# Shaping a nanobody against PqqD

A lone aspartate on a helix supplies the only negative charge in the site studied here. Beside that helix lie a patch of nonpolar side chains, a loop, and a strand that carries an arginine and offers its backbone for hydrogen bonding. The target is coenzyme PQQ synthesis protein D (PqqD) from Clostridia, and the binder is a nanobody.

Target sequence: MKLKKEFLCHTTDQEAMLVPTGRAGFAGLVRGNKTLGIILNLLEKETTEAEIIAAMKARFDAPEEVLARDVRTALQNLRDVGALAE

Starting nanobody: QVQLQESGGGLVMTGGSLRLSCAVSGRTLSDYAMAWFRQAPGKEREFVSGMLWSSGSTYSADSVKDRFTISRDKTKNTVYLQMNSLKPEDTAVYYCAAQRYDGFIVFGLPKKYDYWGQGTQVTVSS

Co-folded model of the target and the binder:
């Protein structure tokens, strides 16, 4: 899975945004915290849910089940707006 | 446990202005994102404008971003939509909606919003 090119990713140290272009088929915005920013950066190239969860475990001191749930929720939200190429 | 009531709709001429209000009761909105949606006859609900209650950060659909402005008054627990340069294409029922923000938010998908008002009609005539 990876981000579709029709979506533009903007990240800072504390926030992330995913902005649709006119060809994305979605008229809205995805916005989140630093966690979303890390996930979006990993999705710039082909990856898997398991690889994203592993990257999150390397960066955060939270229980694995919490990180996995957060990743799944983020990926589902990205699917819901049509932002993932799978 | 959150109740939303829209007001301020009506009939207006092309080029005119209206301000919609959404009064919120039941709880404070510190962890919520607020949005306006609209639905024209025979169409799906479409996103108009939204904001994070706490920070006041806003986002509007491209079709309205230079004409419509979302705002809020924390002391009145009220969200506003200022609509300027109205066009017949803006004719719709306008809905106020709220979703809880937990660090990830999707503006623009109705299914993400847990609370909805009853709607207020805006009609823009030639």
């Amino acid at each position: 899975m990876k981000l579709k090119k029709e979506f533009l990713c903007h990240t800072t140290d504390q926030e992330a945004m995913l902005v649709p272009t006119g060809r994305a088929g979605f008229a809205g915005l995805v916005r989140g915290n630093k966690t979303l920013g890390i996930i979006l950066n990993l999705l710039e190239k082909e990856t898997t849910e398991a690889e994203i969860i592993a990257a999150m475990k390397a960066r955060f001191d939270a229980p694995e089940e919490v990180l996995a749930r957060d990743v799944r929720t983020a990926l589902q939200n990205l699917r819901d707006v049509g932002a993932l190429a799978e | 446990q959150v109740q939303l009531q829209e007001s301020g709709g009506g009939l207006v001429m092309t080029g005119g202005s209206l301000r919609l209000s959404c009064a919120v009761s039941g709880r404070t909105l510190s962890d919520y994102a607020m949005a306006w949606f609209r639905q024209a006859p025979g169409k799906e609900r479409e996103f108009v404008s939204g904001m994070l209650w706490s920070s006041g950060s806003t986002y509007s659909a491209d079709s309205v971003k230079d004409r419509f402005t979302i705002s809020r008054d924390k002391t009145k627990n009220t969200v506003y939509l200022q609509m300027n340069s109205l066009k017949p294409e803006d004719t719709a029922v306008y809905y106020c909606a709220a979703q809880r923000y937990d660090g990830f938010i999707v503006f623009g998908l109705p299914k993400k919003y847990d609370y909805w008002g009853q709607g207020t009609q805006v009609t823009v005539s030639s």

Every structure and effect described here is predicted, and none comes from a binding measurement. Residues are numbered sequentially along each chain, without an antibody numbering scheme.

At the start, the binder's CDR3 pairs with the target backbone at L29, R31 and N33 and places two lysines against the aspartate, D80. CDR2 meets the target's G28, L29 and R31. Each step makes one substitution in the current lead, the best design so far.

## Step 1: Y59K

In CDR2, Y59 hydrogen-bonds to the backbone of the target's G28 and rests against G28 and L29. For binding to the target, Y59K is predicted to be strongly detrimental. The variant has no reliable placement, so its contacts cannot be read. Lysine probably makes a poor substitute for a flat surface lying along this loop.

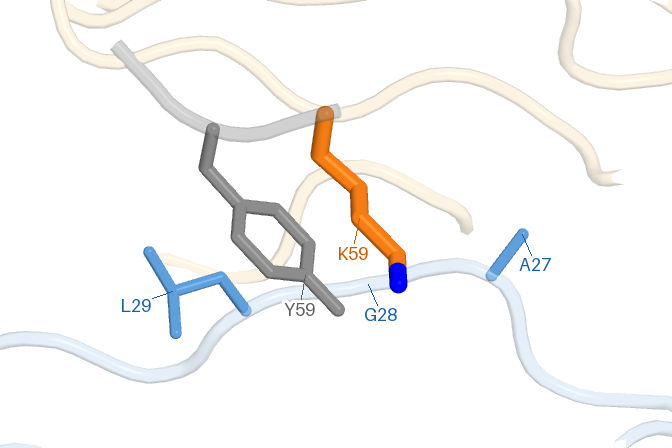
Y59K beside the target's A27, G28 and L29, with the old side chain gray, the new one orange and target residues blue. Throughout, dashed lines are the polar contacts of just the one model drawn; a bond that most other predictions lack is treated as absent in the text.

## Step 2: K112E

K112 in CDR3 hydrogen-bonds to the target's N77 and lies against D80, forming a salt bridge. Once K112E is made, the binder is expected to grip more loosely than the current lead. No dependable complex emerges. Reversing the charge likely trades attraction to D80 for repulsion.

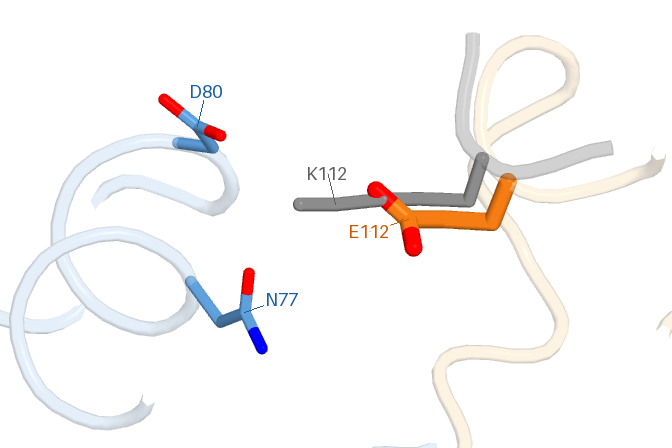
K112E with the target's N77 and D80.

## Step 3: K112S

The same lysine, partner to the target's N77 and D80, now becomes a small neutral serine. The K112S variant shows reduced predicted binding, and its position on the target is uncertain. Serine brings no repulsion, so losing lysine's charge and reach appears to be costly in itself.

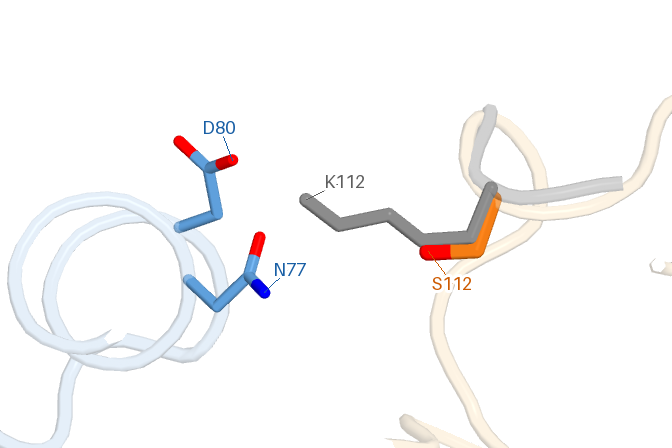
K112S with the target's N77 and D80.

## Step 4: G103T

G103 in CDR3 makes a backbone-to-backbone hydrogen bond with the target's N33. If G103T is made, the binder is predicted to bind about equally well. Threonine only grazes the target's R31, G32 and N33, and the hydrogen bond goes. Binder F104 loses touch with V30 and N77, while framework F47 reaches G28. These changes may roughly cancel, and glycine stays.

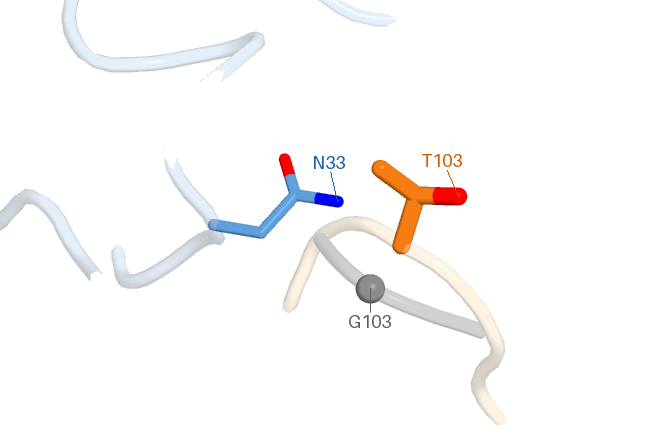
G103T next to the target's N33.

## Step 5: F107V

F107 in CDR3 pairs its backbone with the target's L29 and also packs against that residue. The F107V variant is predicted to bind more tightly than the current lead, and takes its place.

Valine keeps both interactions. Binder F47 now meets the target's A27 and G28, Y59 leaves G28 to hydrogen-bond with R31, and L109 loses F26. A compact, β-branched side chain suits strand pairing and may let the framework settle closer.

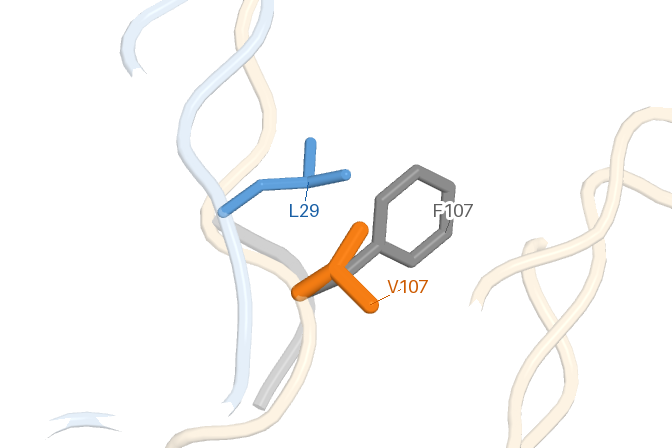
F107V against the target's L29.

## Step 6: G103F

The glycine that bonds to the backbone of the target's N33 now receives an aromatic ring. Carrying G103F, the binder forms a predicted interaction far weaker than that of the current lead.

Yet the backbone bond survives, and the ring touches the target's N33, T35 and D70. Other CDR3 residues gain packing, though Y59 loses its bond to R31. The contacts do not explain so large a drop, and they show that touching more of the target need not help.

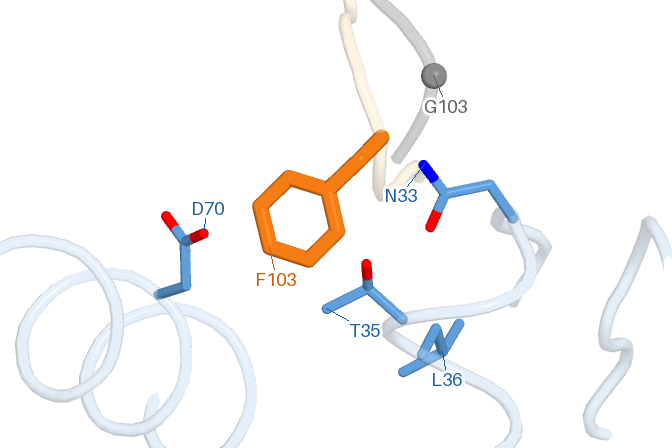
G103F among the target's N33, T35, L36 and D70.

## Step 7: V107E

V107 holds the target's L29 through backbone pairing and packing. For predicted binding, V107E is neutral. Glutamate preserves both interactions and adds a salt bridge to the target's R31. However, binder Y59 loses its own bond to R31, and F104 and K111 lose packing on V30 and D80. The new charge pair may only offset these losses. Valine is retained.

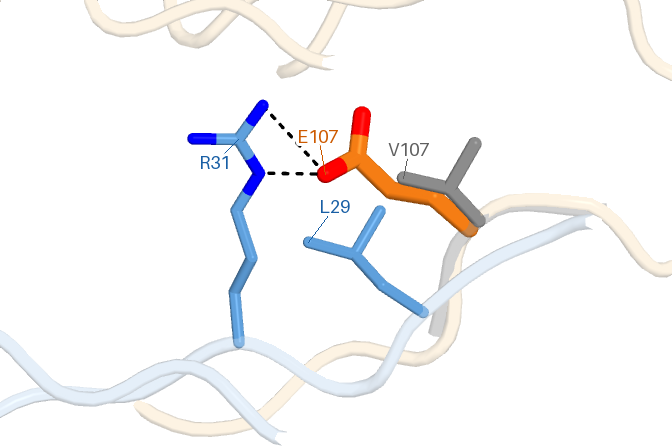
V107E with the target's L29 and R31.

## Step 8: I105V

I105 in CDR3 pairs with the backbone of the target's R31 and leans on that residue. Once I105V is made, the modelled grip is about as tight as the current lead's. Valine makes the same contacts, suggesting that isoleucine's extra carbon contributes little. The lead keeps I105.

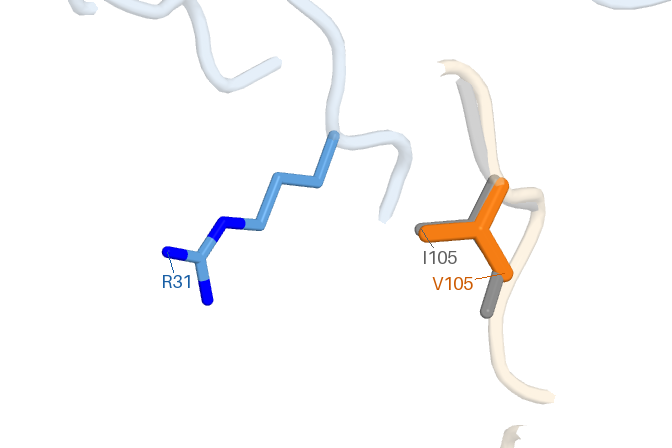
I105V beside the target's R31.

## Step 9: L109R

L109 in CDR3 packs against the target's D80. The L109R variant shows sharply reduced predicted binding, with no trustworthy docked arrangement. Although arginine could in principle pair with aspartate, the target's nonpolar F26 and V81 are also close, and a long charged side chain probably fits poorly among them.

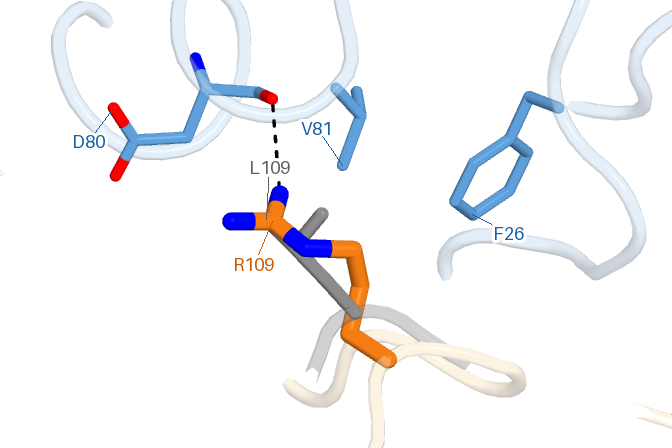
L109R near the target's F26, D80 and V81.

## Step 10: L109Y

Tyrosine is next to replace the leucine resting on the target's D80. If L109Y is made, the binder is expected to bind much worse. The complex is again unresolved. Since tyrosine is uncharged, charge cannot be the whole problem at this position, and the ring may be too bulky.

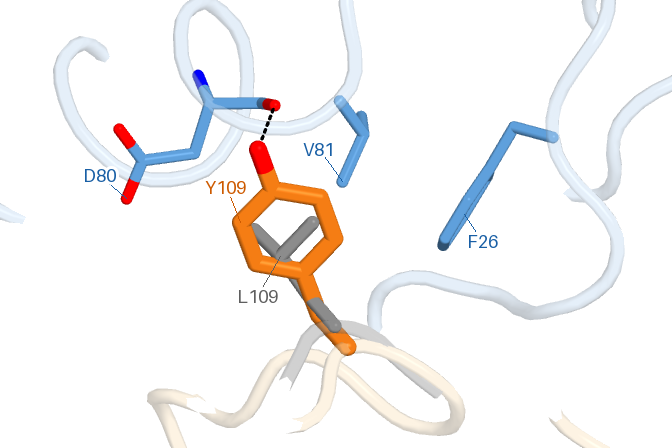
L109Y near the target's F26, D80 and V81.

## Step 11: L109I

Here the leucine against the target's D80 becomes its isomer, isoleucine. The L109I variant is predicted to bind far less tightly than the current lead and finds no convincing placement. Size and hydrophobicity barely change, so all three replacements point to a need for leucine's particular shape, whether for packing or for the conformation of CDR3.

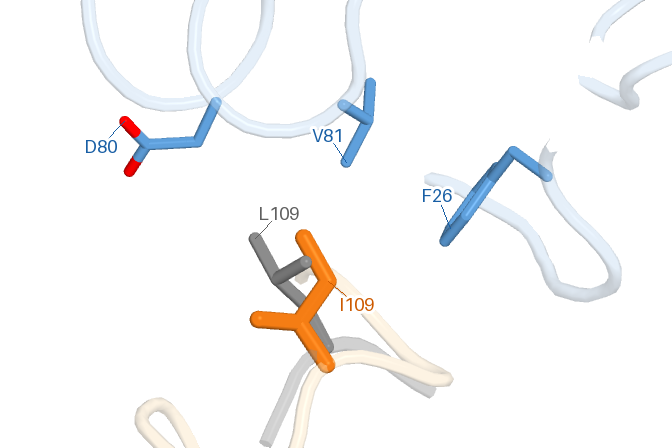
L109I near the target's F26, D80 and V81.

## Step 12: K111T

K111 in CDR3 lies along the target's D80 and forms a salt bridge with it. Carrying K111T, the binder has a much weaker computed interaction than the current lead, and its orientation is uncertain. Threonine is short and neutral, so the lost charge pair is the likely cause. The neighbouring K112 apparently cannot compensate.

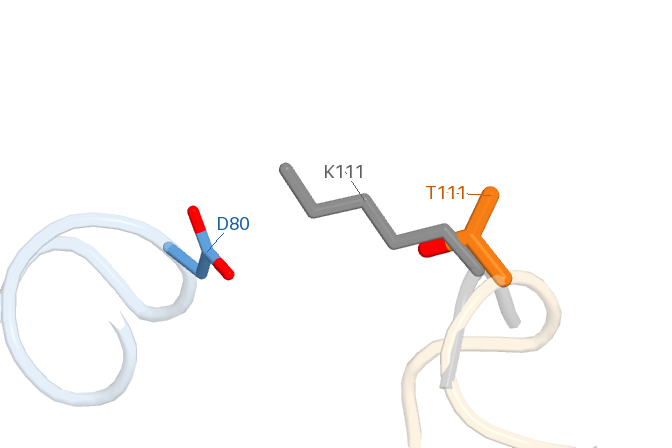
K111T facing the target's D80.

## Step 13: Y59R

In the current lead, Y59 packs on the target's L29 and hydrogen-bonds to R31. For binding, Y59R is predicted to be detrimental.

Arginine hydrogen-bonds to the backbone of the target's P20, A27 and G28 and packs on P20, G28 and L29. Binder V106 gains F26 and V30, but the bond from position 59 to R31 goes, as does K112's packing on D80. The contacts alone do not show why the balance is unfavorable.

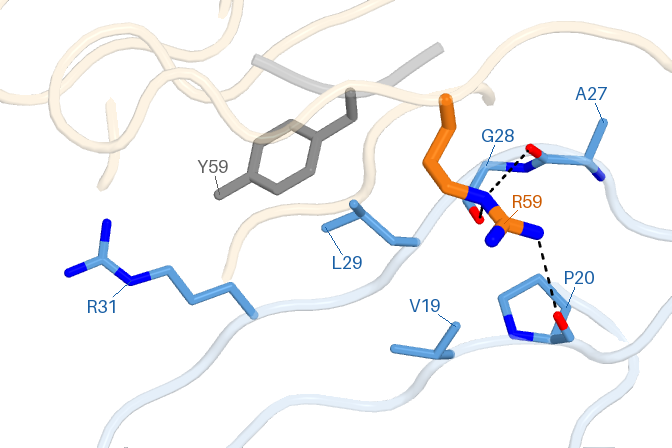
Y59R among the target's V19, P20, A27, G28, L29 and R31.

## Step 14: K112S

This substitution returns with V107 in place, where K112 still engages the target's N77 and D80. Once K112S is made, the binder is expected to grip far more loosely than the current lead. No credible complex forms in the model. As before, serine presumably lacks the length and charge to hold the helix.

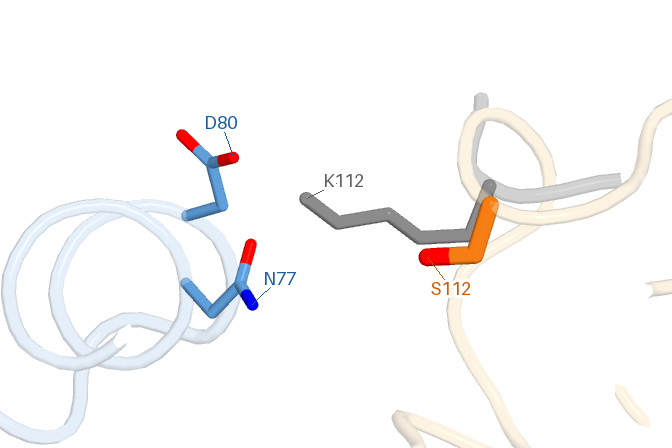
K112S with the target's N77 and D80.

## Step 15: V107L

V107, paired with and packed against the target's L29, grows by one carbon. The V107L variant shows reduced predicted binding. Leucine keeps the L29 contacts, but binder Y59 returns from R31 to G28, as it sat with F107, and K112 loses packing on D80. Bulky nonpolar groups here may shift the neighbours unfavorably, whereas the slimmer glutamate may offset a similar shift with its salt bridge.

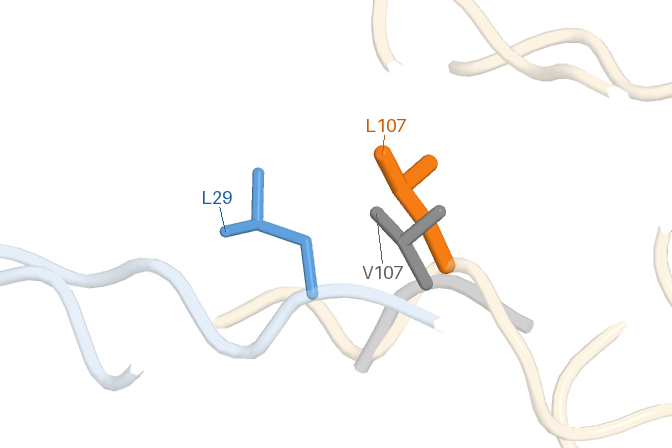
V107L against the target's L29.

## Step 16: F104M

F104 in CDR3 sits between strand and helices, touching the target's V30, L36, A74 and N77. If F104M is made, the binder is predicted to bind better, and this variant becomes the current lead. Methionine touches the same residues, so the contacts do not account for the gain. Its flexible nonpolar chain may fit the space more comfortably than a rigid ring.

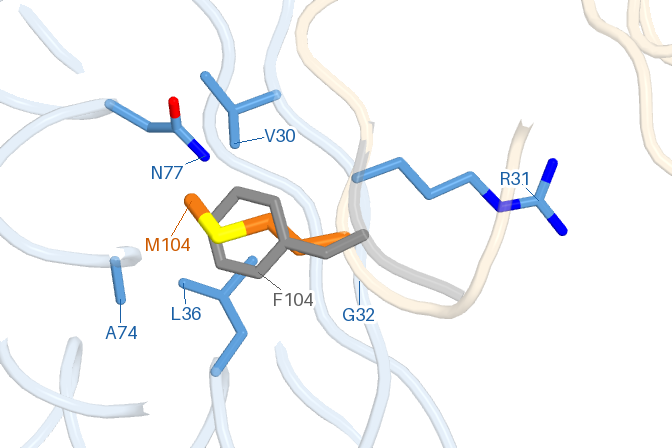
F104M among the target's V30, R31, G32, L36, A74 and N77.

## Step 17: L52V

L52 in CDR2 packs against the target's R31. The L52V variant is predicted to bind less tightly than the current lead. Valine scarcely reaches R31, and although binder G103 regains a backbone bond to N33, that does not make up the difference. Leucine's length seems necessary to cover the arginine.

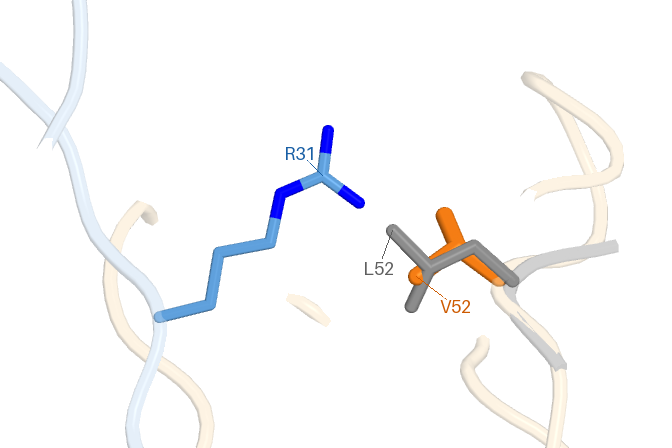
L52V beside the target's R31.

## Step 18: V106Y

V106, within the strand-pairing stretch of CDR3, touches the target's N77. Carrying V106Y, the binder forms a far weaker predicted interaction than the current lead, and cannot be placed with confidence. Hemmed in by the target's F26, V30, N77 and V81, the position probably has no room for tyrosine.

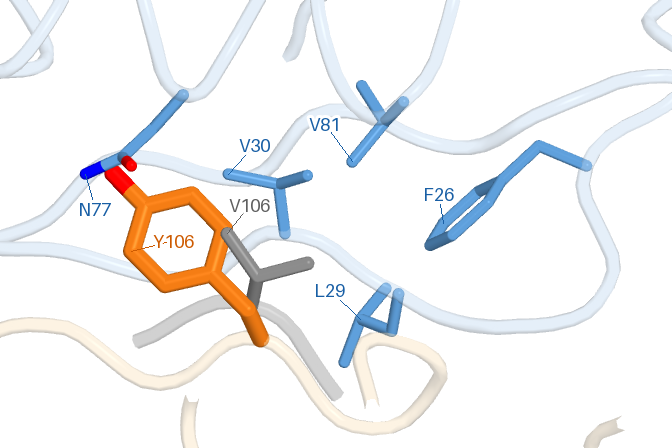
V106Y among the target's F26, L29, V30, N77 and V81.

## Step 19: Y59R

Arginine is tried again, now alongside M104, in place of the tyrosine that packs on the target's L29 and bonds to R31. For predicted binding, Y59R is beneficial here and gives a new lead.

R59 makes the same contacts as in step 13. This time binder Y101 and G103 gain hydrogen bonds to the backbone of the target's N33. Binder V106 moves from N77 to V30, I105 loses packing on R31, and K112 loses its bond to N77.

Only F104M distinguishes the two backgrounds. Methionine may let CDR3 adjust so that arginine's broad, flat guanidinium group, which lysine lacks, can engage the loop to advantage.

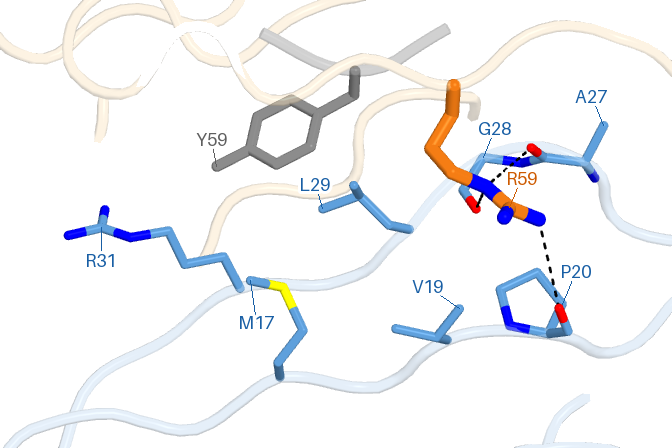
Y59R among the target's M17, V19, P20, A27, G28, L29 and R31.

## The resulting design

The best design carries Y59R/F104M/V107 in place of the original Y59, F104 and F107, so its full set of changes is Y59R/F104M/F107V. It is predicted to bind far better than the starting nanobody, with a confidently modelled interface.

Final sequence: QVQLQESGGGLVMTGGSLRLSCAVSGRTLSDYAMAWFRQAPGKEREFVSGMLWSSGSTRSADSVKDRFTISRDKTKNTVYLQMNSLKPEDTAVYYCAAQRYDGMIVVGLPKKYDYWGQGTQVTVSS

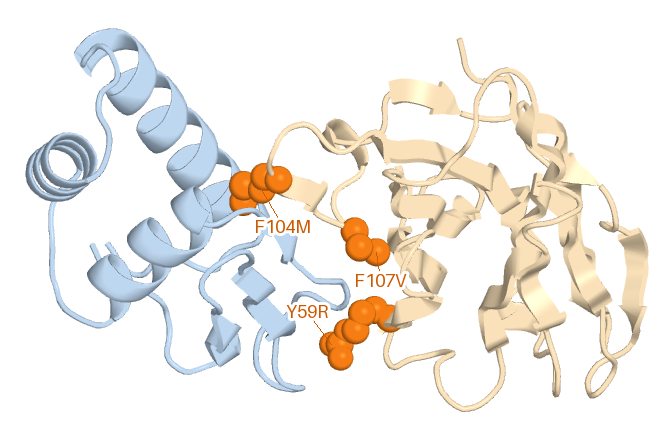
The whole final complex, with the target pale blue, the binder pale orange and the side chains that differ from the start as orange spheres.

## What this target wants from a binder

The predictions favor a CDR3 that pairs its backbone with the target's L29, R31 and N33, using binder positions 107, 105 and 103. Valine or glutamate suits 107 better than leucine or phenylalanine. Position 105 accepts isoleucine or valine, and 103 accepts glycine or threonine but not phenylalanine.

The nonpolar patch around the target's V30, L36 and A74 favors flexible methionine at binder position 104, with a small valine rather than tyrosine at 106.

At the target's D80, the predictions favor leucine specifically at binder position 109 and lysine at 111. Lysine at 112 is also worth keeping, since every replacement tried weakens predicted binding, although it makes no clear contact in the final model.

In CDR2, leucine at 52 covers the target's R31. Arginine at 59 engages the backbone of P20, A27 and G28, but is favored only with M104 present. The changes to avoid are shortening L52, putting lysine at 59, adding aromatic bulk at 103, 106 or 109, and removing positive charge opposite D80.